# Nanobody substitutions against an M48 family metallopeptidase

The target is an M48 family metallopeptidase from Eubacteriales, possibly a single domain of it: MIDYKLVLSARRTLALEITDNLEVLVRAPMKLGKDKIDDFVVSHYDWIEKHMEKARIRQEKYPEPDDAEIRELIIKAKQYLPVRTVHFAELMGLKPRHVKITSAQKRLGSCSGKNGICFSWRLMRYPEAAIDYVIVHELAHIEHKNHGKLFYNRIEEILPDFRERRAALR

The starting binder is a nanobody, numbered sequentially along its chain: QVQLQESGGGLVQAGGSLRLSCKASGIIFSSYFMTWYRQAPGKERELVALIGRKGLIYTVDSVKGRFTISRDNVQNTVYLEMNNLKPEDTAVYYCNADNMDSGREYWGQGTQVTVSS

Structure prediction before any mutation:
């Protein structure tokens, strides 16, 4: 049986994730029995192994930064990301509600339903071409809320080489 | 020859106001992103506010609602209106012009803002 951490809450569904410490985390409804939670984990064993390996490879490629490196990345993020976001927003004819820098570990960027844009300072460890792709990606969500053809067509209008840029995030 | 000349700094009491100006010469001003940075003693330079070529504005949270950036493309001048000043706003304020297309970037000499209790 795979060891896992369990977080119970007022949710309706089971969720499975791999933490930054390479641990299996299960989020489950408070009233769900342990046997059903165990069955959920066992039934997703292939997913767990695949995503543990992906996480291990990513951690070797991008080891956790120390405090000094974190401070440098935050400084770079605060200087680069607002400027580049305004640049692309003006090119695209868009007006984000805000641009904020966060410490998010799993998402490099996000766009809220109210068009607030956030970027993780971890984004600054990637090449500028990849950073600019993430910026345009989140701005495109102001117009297109899903990852359909219109969404990617919009990104391609701004960054014709977006596929190469996206590949550099891996 | 490119010049960015800041003015409007000085000493004010907390709660006071200042208006910084940065007049540009030797560039096509309307094609530049204009940014105000500041640097307090012993601290790293930080972005305060920026205004894009089409007028889109970004202001850092610490000064949002108190500082307003604007530009006048006829006068080739960017402004920073600073209201409700606090001692922690004490710094040298720098004007920056950046043409994203050409990669040319210029800095002013800076103007001192001092906010006393």
């Amino acid at each position: 049986m795979i060891d896992y951490k369990l977080v119970l809450s007022a949710r309706r569904t089971l969720a499975l994730e791999i933490t930054d410490n390479l641990e299996v985390l299960v989020r489950a409804p408070m009233k769900l029995g342990k046997d059903k939670i165990d069955d959920f984990v066992v039934s997703h064993y292939d997913w767990i192994e695949k995503h543990m390996e992906k996480a291990r490879i990513r951690q070797e490629k991008y080891p956790e930064p120390d405090d000094a490196e974190i401070r440098e990345l935050i400084i770079k993020a605060k200087q680069y990301l607002p400027v580049r976001t305004v640049h692309f927003a003006e090119l695209m004819g868009l007006k984000p509600r805000h641009v904020k820098i966060t410490s998010a570990q799993k998402r490099l960027g996000s766009c809220s339903g109210k068009n607030g844009i956030c970027f993780s300072w971890r984004l600054m460890r990637y090449p500028e071409a990849a950073i600019d792709y993430v910026i345009v990606h989140e701005l495109a969500h102001i117009e297109h809320k899903n990852h359909g053809k219109l969404f990617y067509n919009r990104i391609e209008e701004i960054l014709p080489d977006f596929r190469e840029r996206r590949a550099a995030l891996r | 020859q490119v010049q960015l000349q800041e003015s409007g700094g000085g000493l004010v009491q907390a709660g006071g106001s200042l208006r910084l100006s940065c007049k540009a010469s030797g560039i096509i001003f309307s094609s530049y992103f204009m940014t105000w940075y500041r640097q307090a003693p012993g601290k790293e330079r930080e972005l305060v506010a920026l205004i894009g070529r089409k007028g889109l504005i970004y202001t850092v949270d610490s000064v949002k609602g108190r500082f307003t950036i604007s530009r006048d493309n006829v006068q080739n001048t960017v402004y920073l209106e600073m209201n409700n000043l606090k001692p922690e706003d004490t710094a040298v304020y720098y004007c920056n012009a950046d043409n994203m297309d050409s990669g040319r970037e210029y800095w002013g000499q800076g103007t001192q803002v001092t906010v006393s209790s």

All structures and binding effects described here come from computational prediction, not laboratory measurement.

## M100->I

M100->I is predicted to make the binder stickier toward the target. In CDR3, M100 rests against target V83 and H87, while I100 touches only H87. The contacts do not explain the gain, though a branched, less flexible side chain may cost less to hold in place. This variant becomes the baseline.

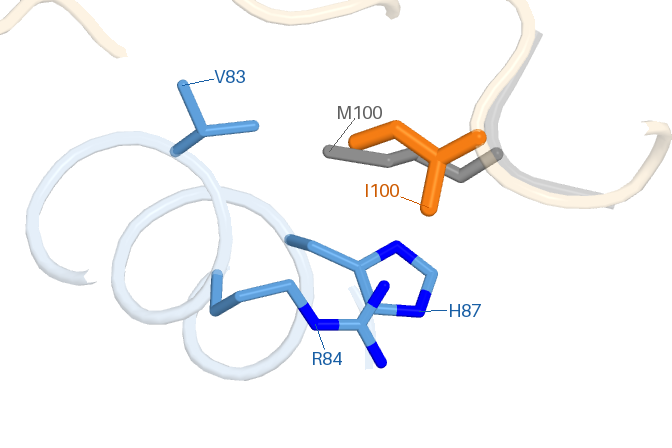
M100->I near target V83, R84 and H87, with the old side chain gray, the new one orange and target residues blue. These views use one predicted model apiece and draw its polar contacts as dashes; the text counts only contacts that most of the models share.

## F33->E + K54->R + D101->R

Relative to the baseline, F33->E + K54->R + D101->R is predicted to bind far worse, with no reliable placement on the target. In the baseline, F33 in CDR1 lies against target V86 and H87, K54 in CDR2 hydrogen-bonds to target E90, and D101 in CDR3 grazes H87. A carboxylate beside V86 could be costly, but the substitutions cannot be judged separately. The baseline stays.

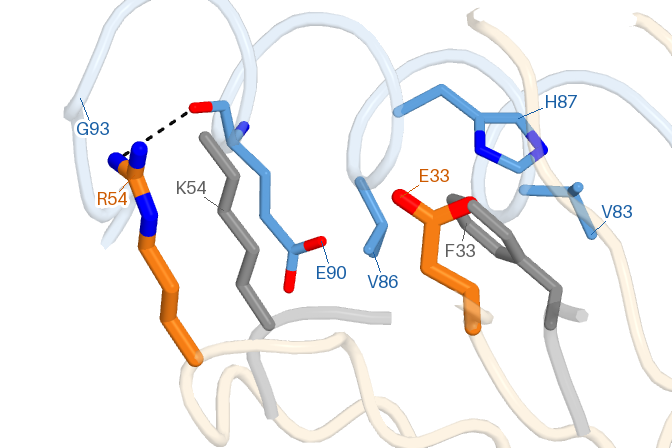
F33->E and K54->R with target V86, H87 and E90.

## L50->S + L56->F

All told, the L50->S + L56->F variant is expected to bind much more weakly, and its position on the target is uncertain. Both CDR2 leucines cover target V86, with L50 also reaching P82 and V83, and L56 reaching E90 and K95. Serine may leave the nonpolar patch uncovered, or phenylalanine may crowd it. Both leucines are kept.

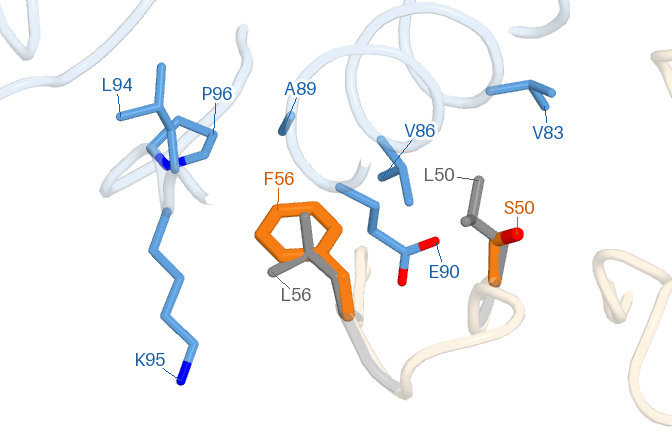
L50->S and L56->F, overlaid on the baseline pose, with target V83, V86, E90 and K95.

## L50->Y + Y58->I

In the model, L50->Y + Y58->I leaves the binder far worse at binding, without a dependable pose. L50 and Y58 in CDR2 both sit against target P82, and Y58 extends to V99. Moving the aromatic ring from 58 to 50 preserves the overall bulk but plausibly spoils the fit. The baseline is unchanged.

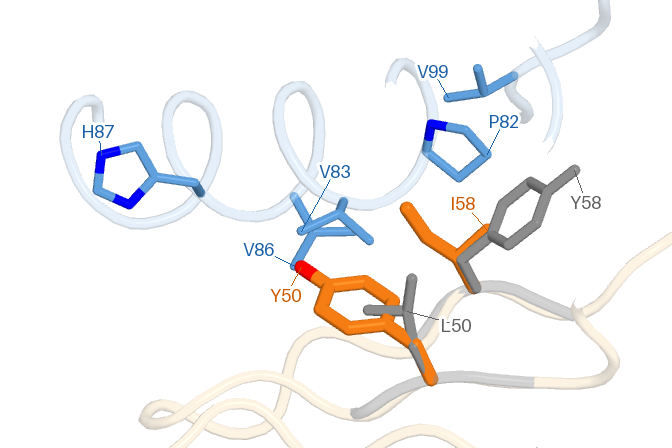
L50->Y and Y58->I, overlaid on the baseline pose, with target P82, V83, V86 and V99.

## Y58->E

Y58->E renders the binder much less sticky in the prediction, and no trustworthy complex emerges. This substitution stands alone, so the loss belongs to position 58. Tyrosine offers target P82 and V99 a broad, flat surface, which a short, charged glutamate presumably cannot replace. Y58 is retained.

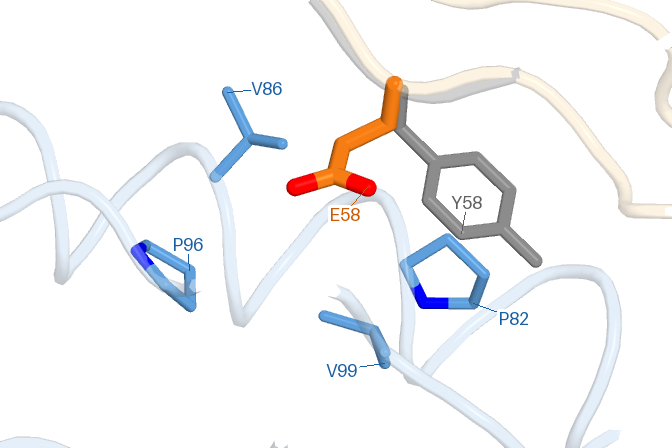
Y58->E, overlaid on the baseline pose, with target P82 and V99.

## F33->Y + L50->I + L56->F

Compared with the baseline, F33->Y + L50->I + L56->F is computed to bind far worse and cannot be docked with confidence. The changes are chemically mild, but all three original side chains meet target V86. That patch may demand a particular shape as well as nonpolar character. None of the substitutions is adopted.

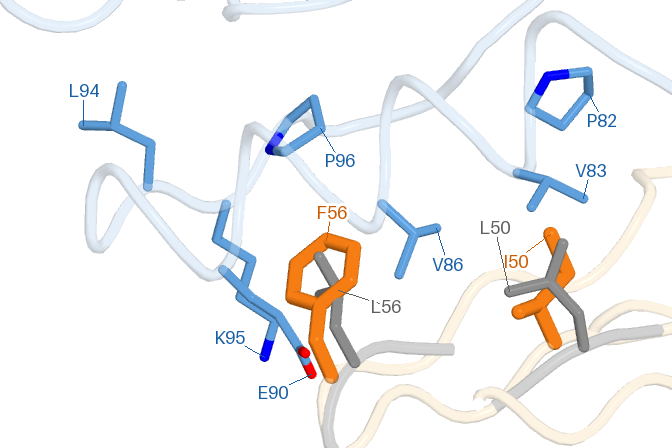
L50->I and L56->F with target P82, V83, V86, E90 and K95.

## K54->R + L56->I

Overall, the K54->R + L56->I variant is predicted to bind more weakly. R54 reproduces the lysine's hydrogen bonds and packing with target E90. I56 keeps its backbone bond to E90 and its contact with V86, but touches target A89 in place of K95. That shift is the likelier cause, although this pair does not isolate it. The baseline holds.

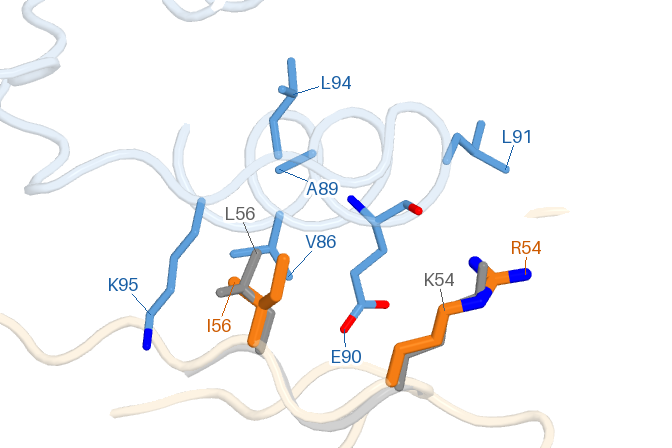
K54->R and L56->I with target V86, A89, E90 and K95.

## F33->M + Y58->K + I100->M

As modelled, F33->M + Y58->K + I100->M leaves a much poorer binder with no settled pose. The variant removes the rings that lie on target V86 and H87 (F33) and on P82 and V99 (Y58), and it reverses the earlier gain at 100. Losing Y58 may be enough, given the glutamate result. The variant is dropped.

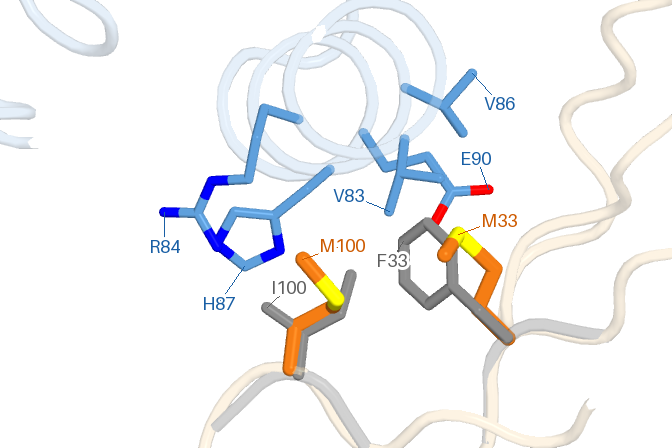
F33->M and I100->M, overlaid on the baseline pose, with target V83, V86 and H87.

## G55->K + D101->E

G55->K + D101->E is predicted to make the binder far less sticky, leaving its placement unresolved. G55 in CDR2 hydrogen-bonds through its backbone to target E90, whereas D101 only brushes target H87. Glycine allows backbone angles that other residues resist, so lysine may distort the turn, though an effect of E101 cannot be excluded. Neither change is kept.

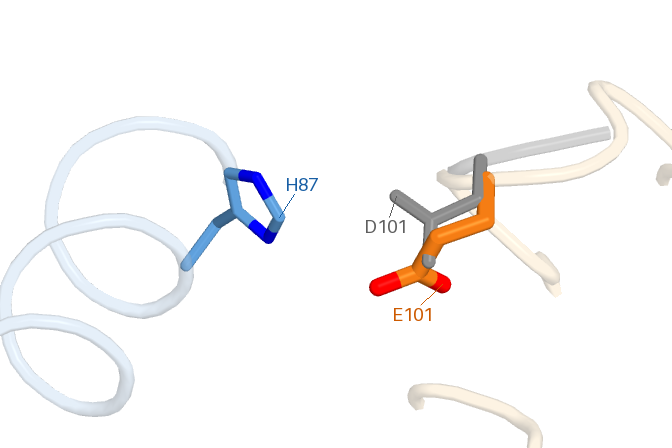
D101->E, overlaid on the baseline pose, with target H87.

## G55->V + L56->V + I100->L

Against the baseline, G55->V + L56->V + I100->L is expected to bind far worse, and the nanobody adopts a different pose. The backbone bonds from 55 and 56 to target E90 vanish: V55 lies against target E64, and V56 has no stable partner. L100 leaves target H87 to touch target I101 and form a backbone bond with target S103. Disruption of the CDR2 turn would fit both glycine replacements, but neither is isolated. The baseline stays.

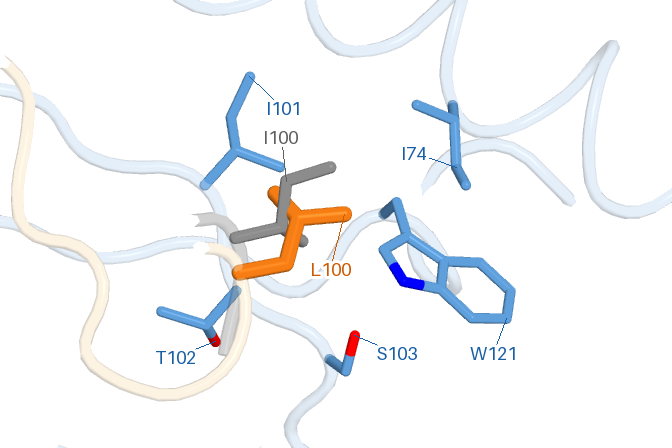
I100->L with target I101, T102 and S103, with the baseline binder overlaid on the variant's pose.

## S31->D

On balance, the S31->D variant is predicted to bind about as well as the baseline. Neither serine nor aspartate at this CDR1 position makes lasting contact with the target, which probably explains why the added charge matters little. S31 is kept.

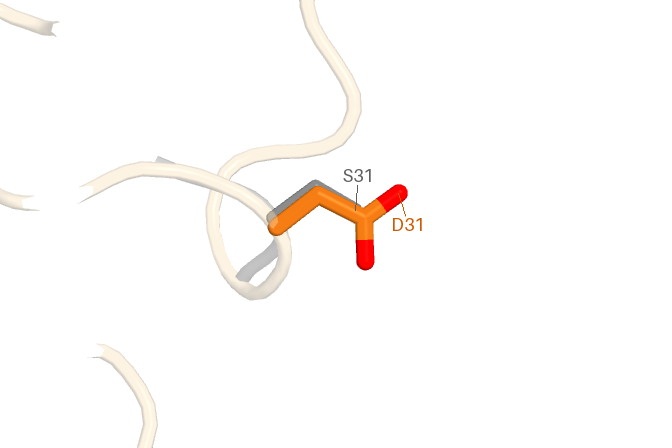
S31->D, with no target residue near enough to draw.

## S102->T + R104->E + E105->Q

In the model, S102->T + R104->E + E105->Q appears to improve binding. None of these CDR3 positions steadily touches the target before or after, and a hydrogen bond from binder R53 to target H87 disappears. The contacts therefore do not account for the result, which might reflect loop shape or a more negative net charge. All three substitutions enter the baseline.

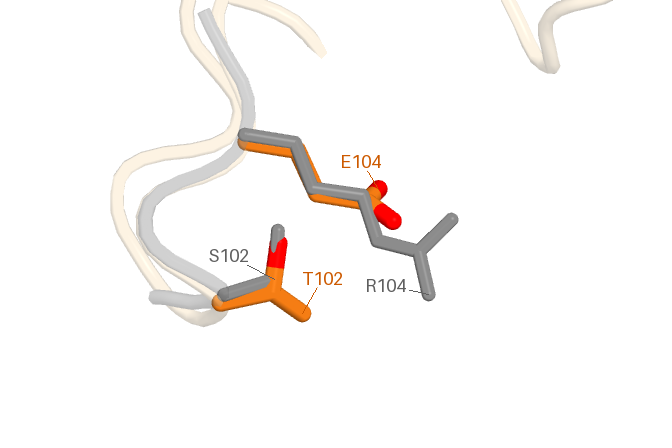
S102->T and R104->E, with no target residue near enough to draw.

## F33->H + D98->N

F33->H + D98->N makes the binder stickier in the prediction. H33 gives up phenylalanine's contact with target V86, but still leans on target H87 and now hydrogen-bonds to it. N98 in CDR3, like the aspartate, only skims target V83. A polar ring may suit H87 better, and removing a charge beside V83 may also help, so the credit goes to the pair. This variant is the new baseline.

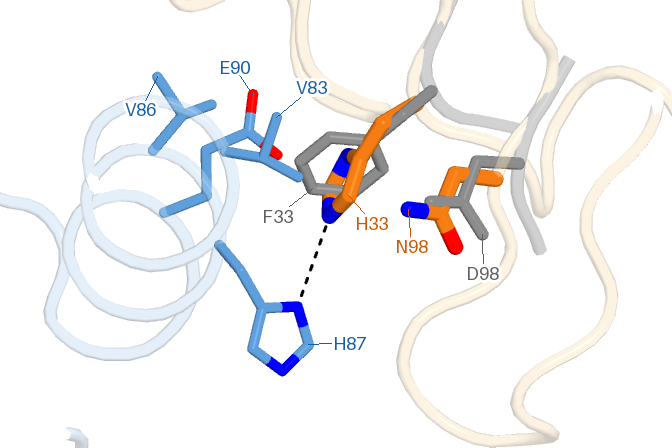
F33->H and D98->N with target V83, V86, H87 and E90.

## K54->S + I100->P

Relative to the baseline, K54->S + I100->P is predicted to bind far worse. S54 still hydrogen-bonds to target E90, but the bond to that residue's backbone is lost, as are the backbone bonds from G55 and L56. I100 touches target R84 as well as H87 in this baseline, while P100 keeps only H87. Binder H33 trades its bond with H87 for one with E90 and touches V86. These shifts suggest a loosened CDR2 grip, which either substitution could cause. Both are discarded.

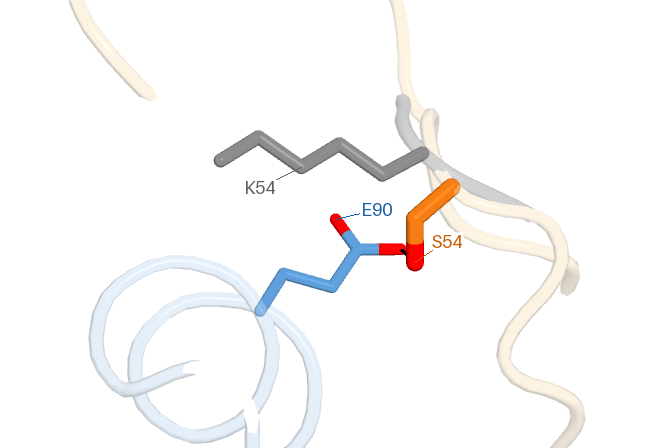
K54->S with target E90.

## K54->R

All told, the K54->R variant is expected to bind about the same as the baseline. Arginine, also long and positive, preserves the interactions with target E90, and framework Y37 gains a hydrogen bond to the backbone of target Q79 without evident benefit. This points to L56->I as the cause of the earlier K54->R + L56->I loss, although the baseline has since changed. K54 stays.

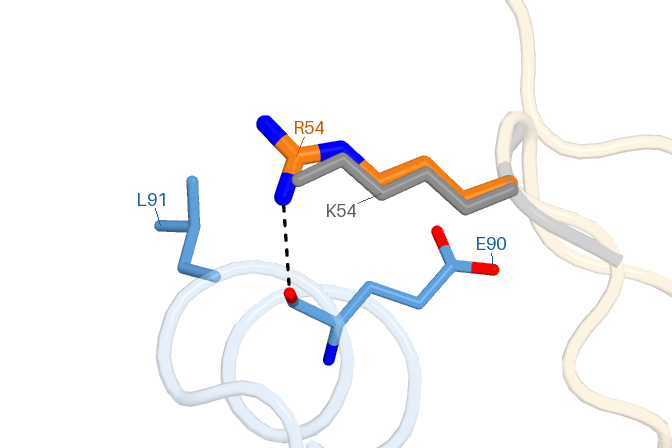
K54->R with target E90 and L91.

## K54->A + I100->R

As modelled, K54->A + I100->R leaves the binder far worse at binding, with no credible pose. Alanine removes most of the side chain that lies along target E90, and arginine brings a positive charge to a position that touches target R84 and H87. Lost packing and charge repulsion are both plausible causes. The baseline stands.

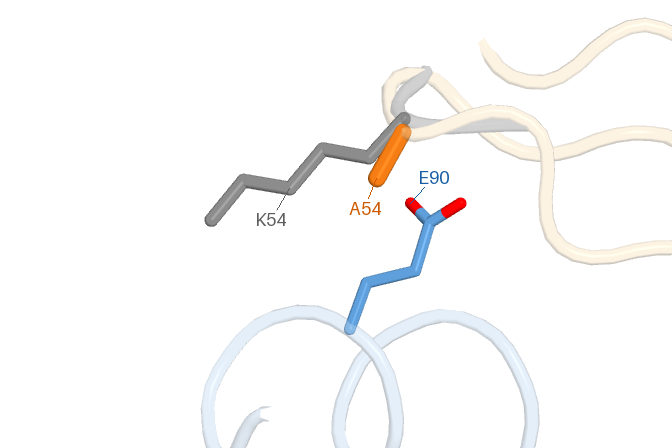
K54->A, overlaid on the baseline pose, with target E90.

## The resulting design

The best design carries F33->H + D98->N + M100->I + S102->T + R104->E + E105->Q. It is predicted to bind far better than the starting nanobody, with a confidently modelled interface.

Its sequence is: QVQLQESGGGLVQAGGSLRLSCKASGIIFSSYHMTWYRQAPGKERELVALIGRKGLIYTVDSVKGRFTISRDNVQNTVYLEMNNLKPEDTAVYYCNANNIDTGEQYWGQGTQVTVSS

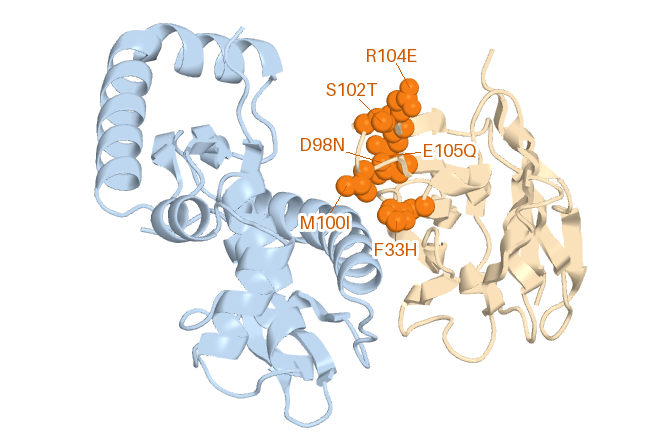
The whole final complex, with the target pale blue, the binder pale orange and side chains that differ from the start as orange spheres.

## What the predictions favor

The predictions favor a binder that covers the nonpolar helix face at target P82, V83 and V86 and anchors on target E90. CDR2 does most of this. L50 and L56 fit around V86, the Y58 ring spans P82 and V99, and the backbone of residues 53 to 56 hydrogen-bonds to E90. Glycine appears best left at 55, while 54 accepts a long, basic lysine or arginine.

At target H87, the favored partners are histidine at 33, introduced together with N98, and isoleucine at 100, which also reaches target R84. The binder's framework extends the interface, with E44 against target I75, Y37 and R45 at Q79, and D61 in a salt bridge with K100, though none of these positions is varied. Away from the interface, aspartate at 31 is tolerated, and T102, E104 and Q105 help as a group.

The clearest thing to avoid is glutamate in place of Y58. Every variant that alters L50, G55 or L56, shortens K54, or puts proline or arginine at 100 is also predicted to bind worse. Those changes all come in combinations, so they are cautions rather than individually established effects.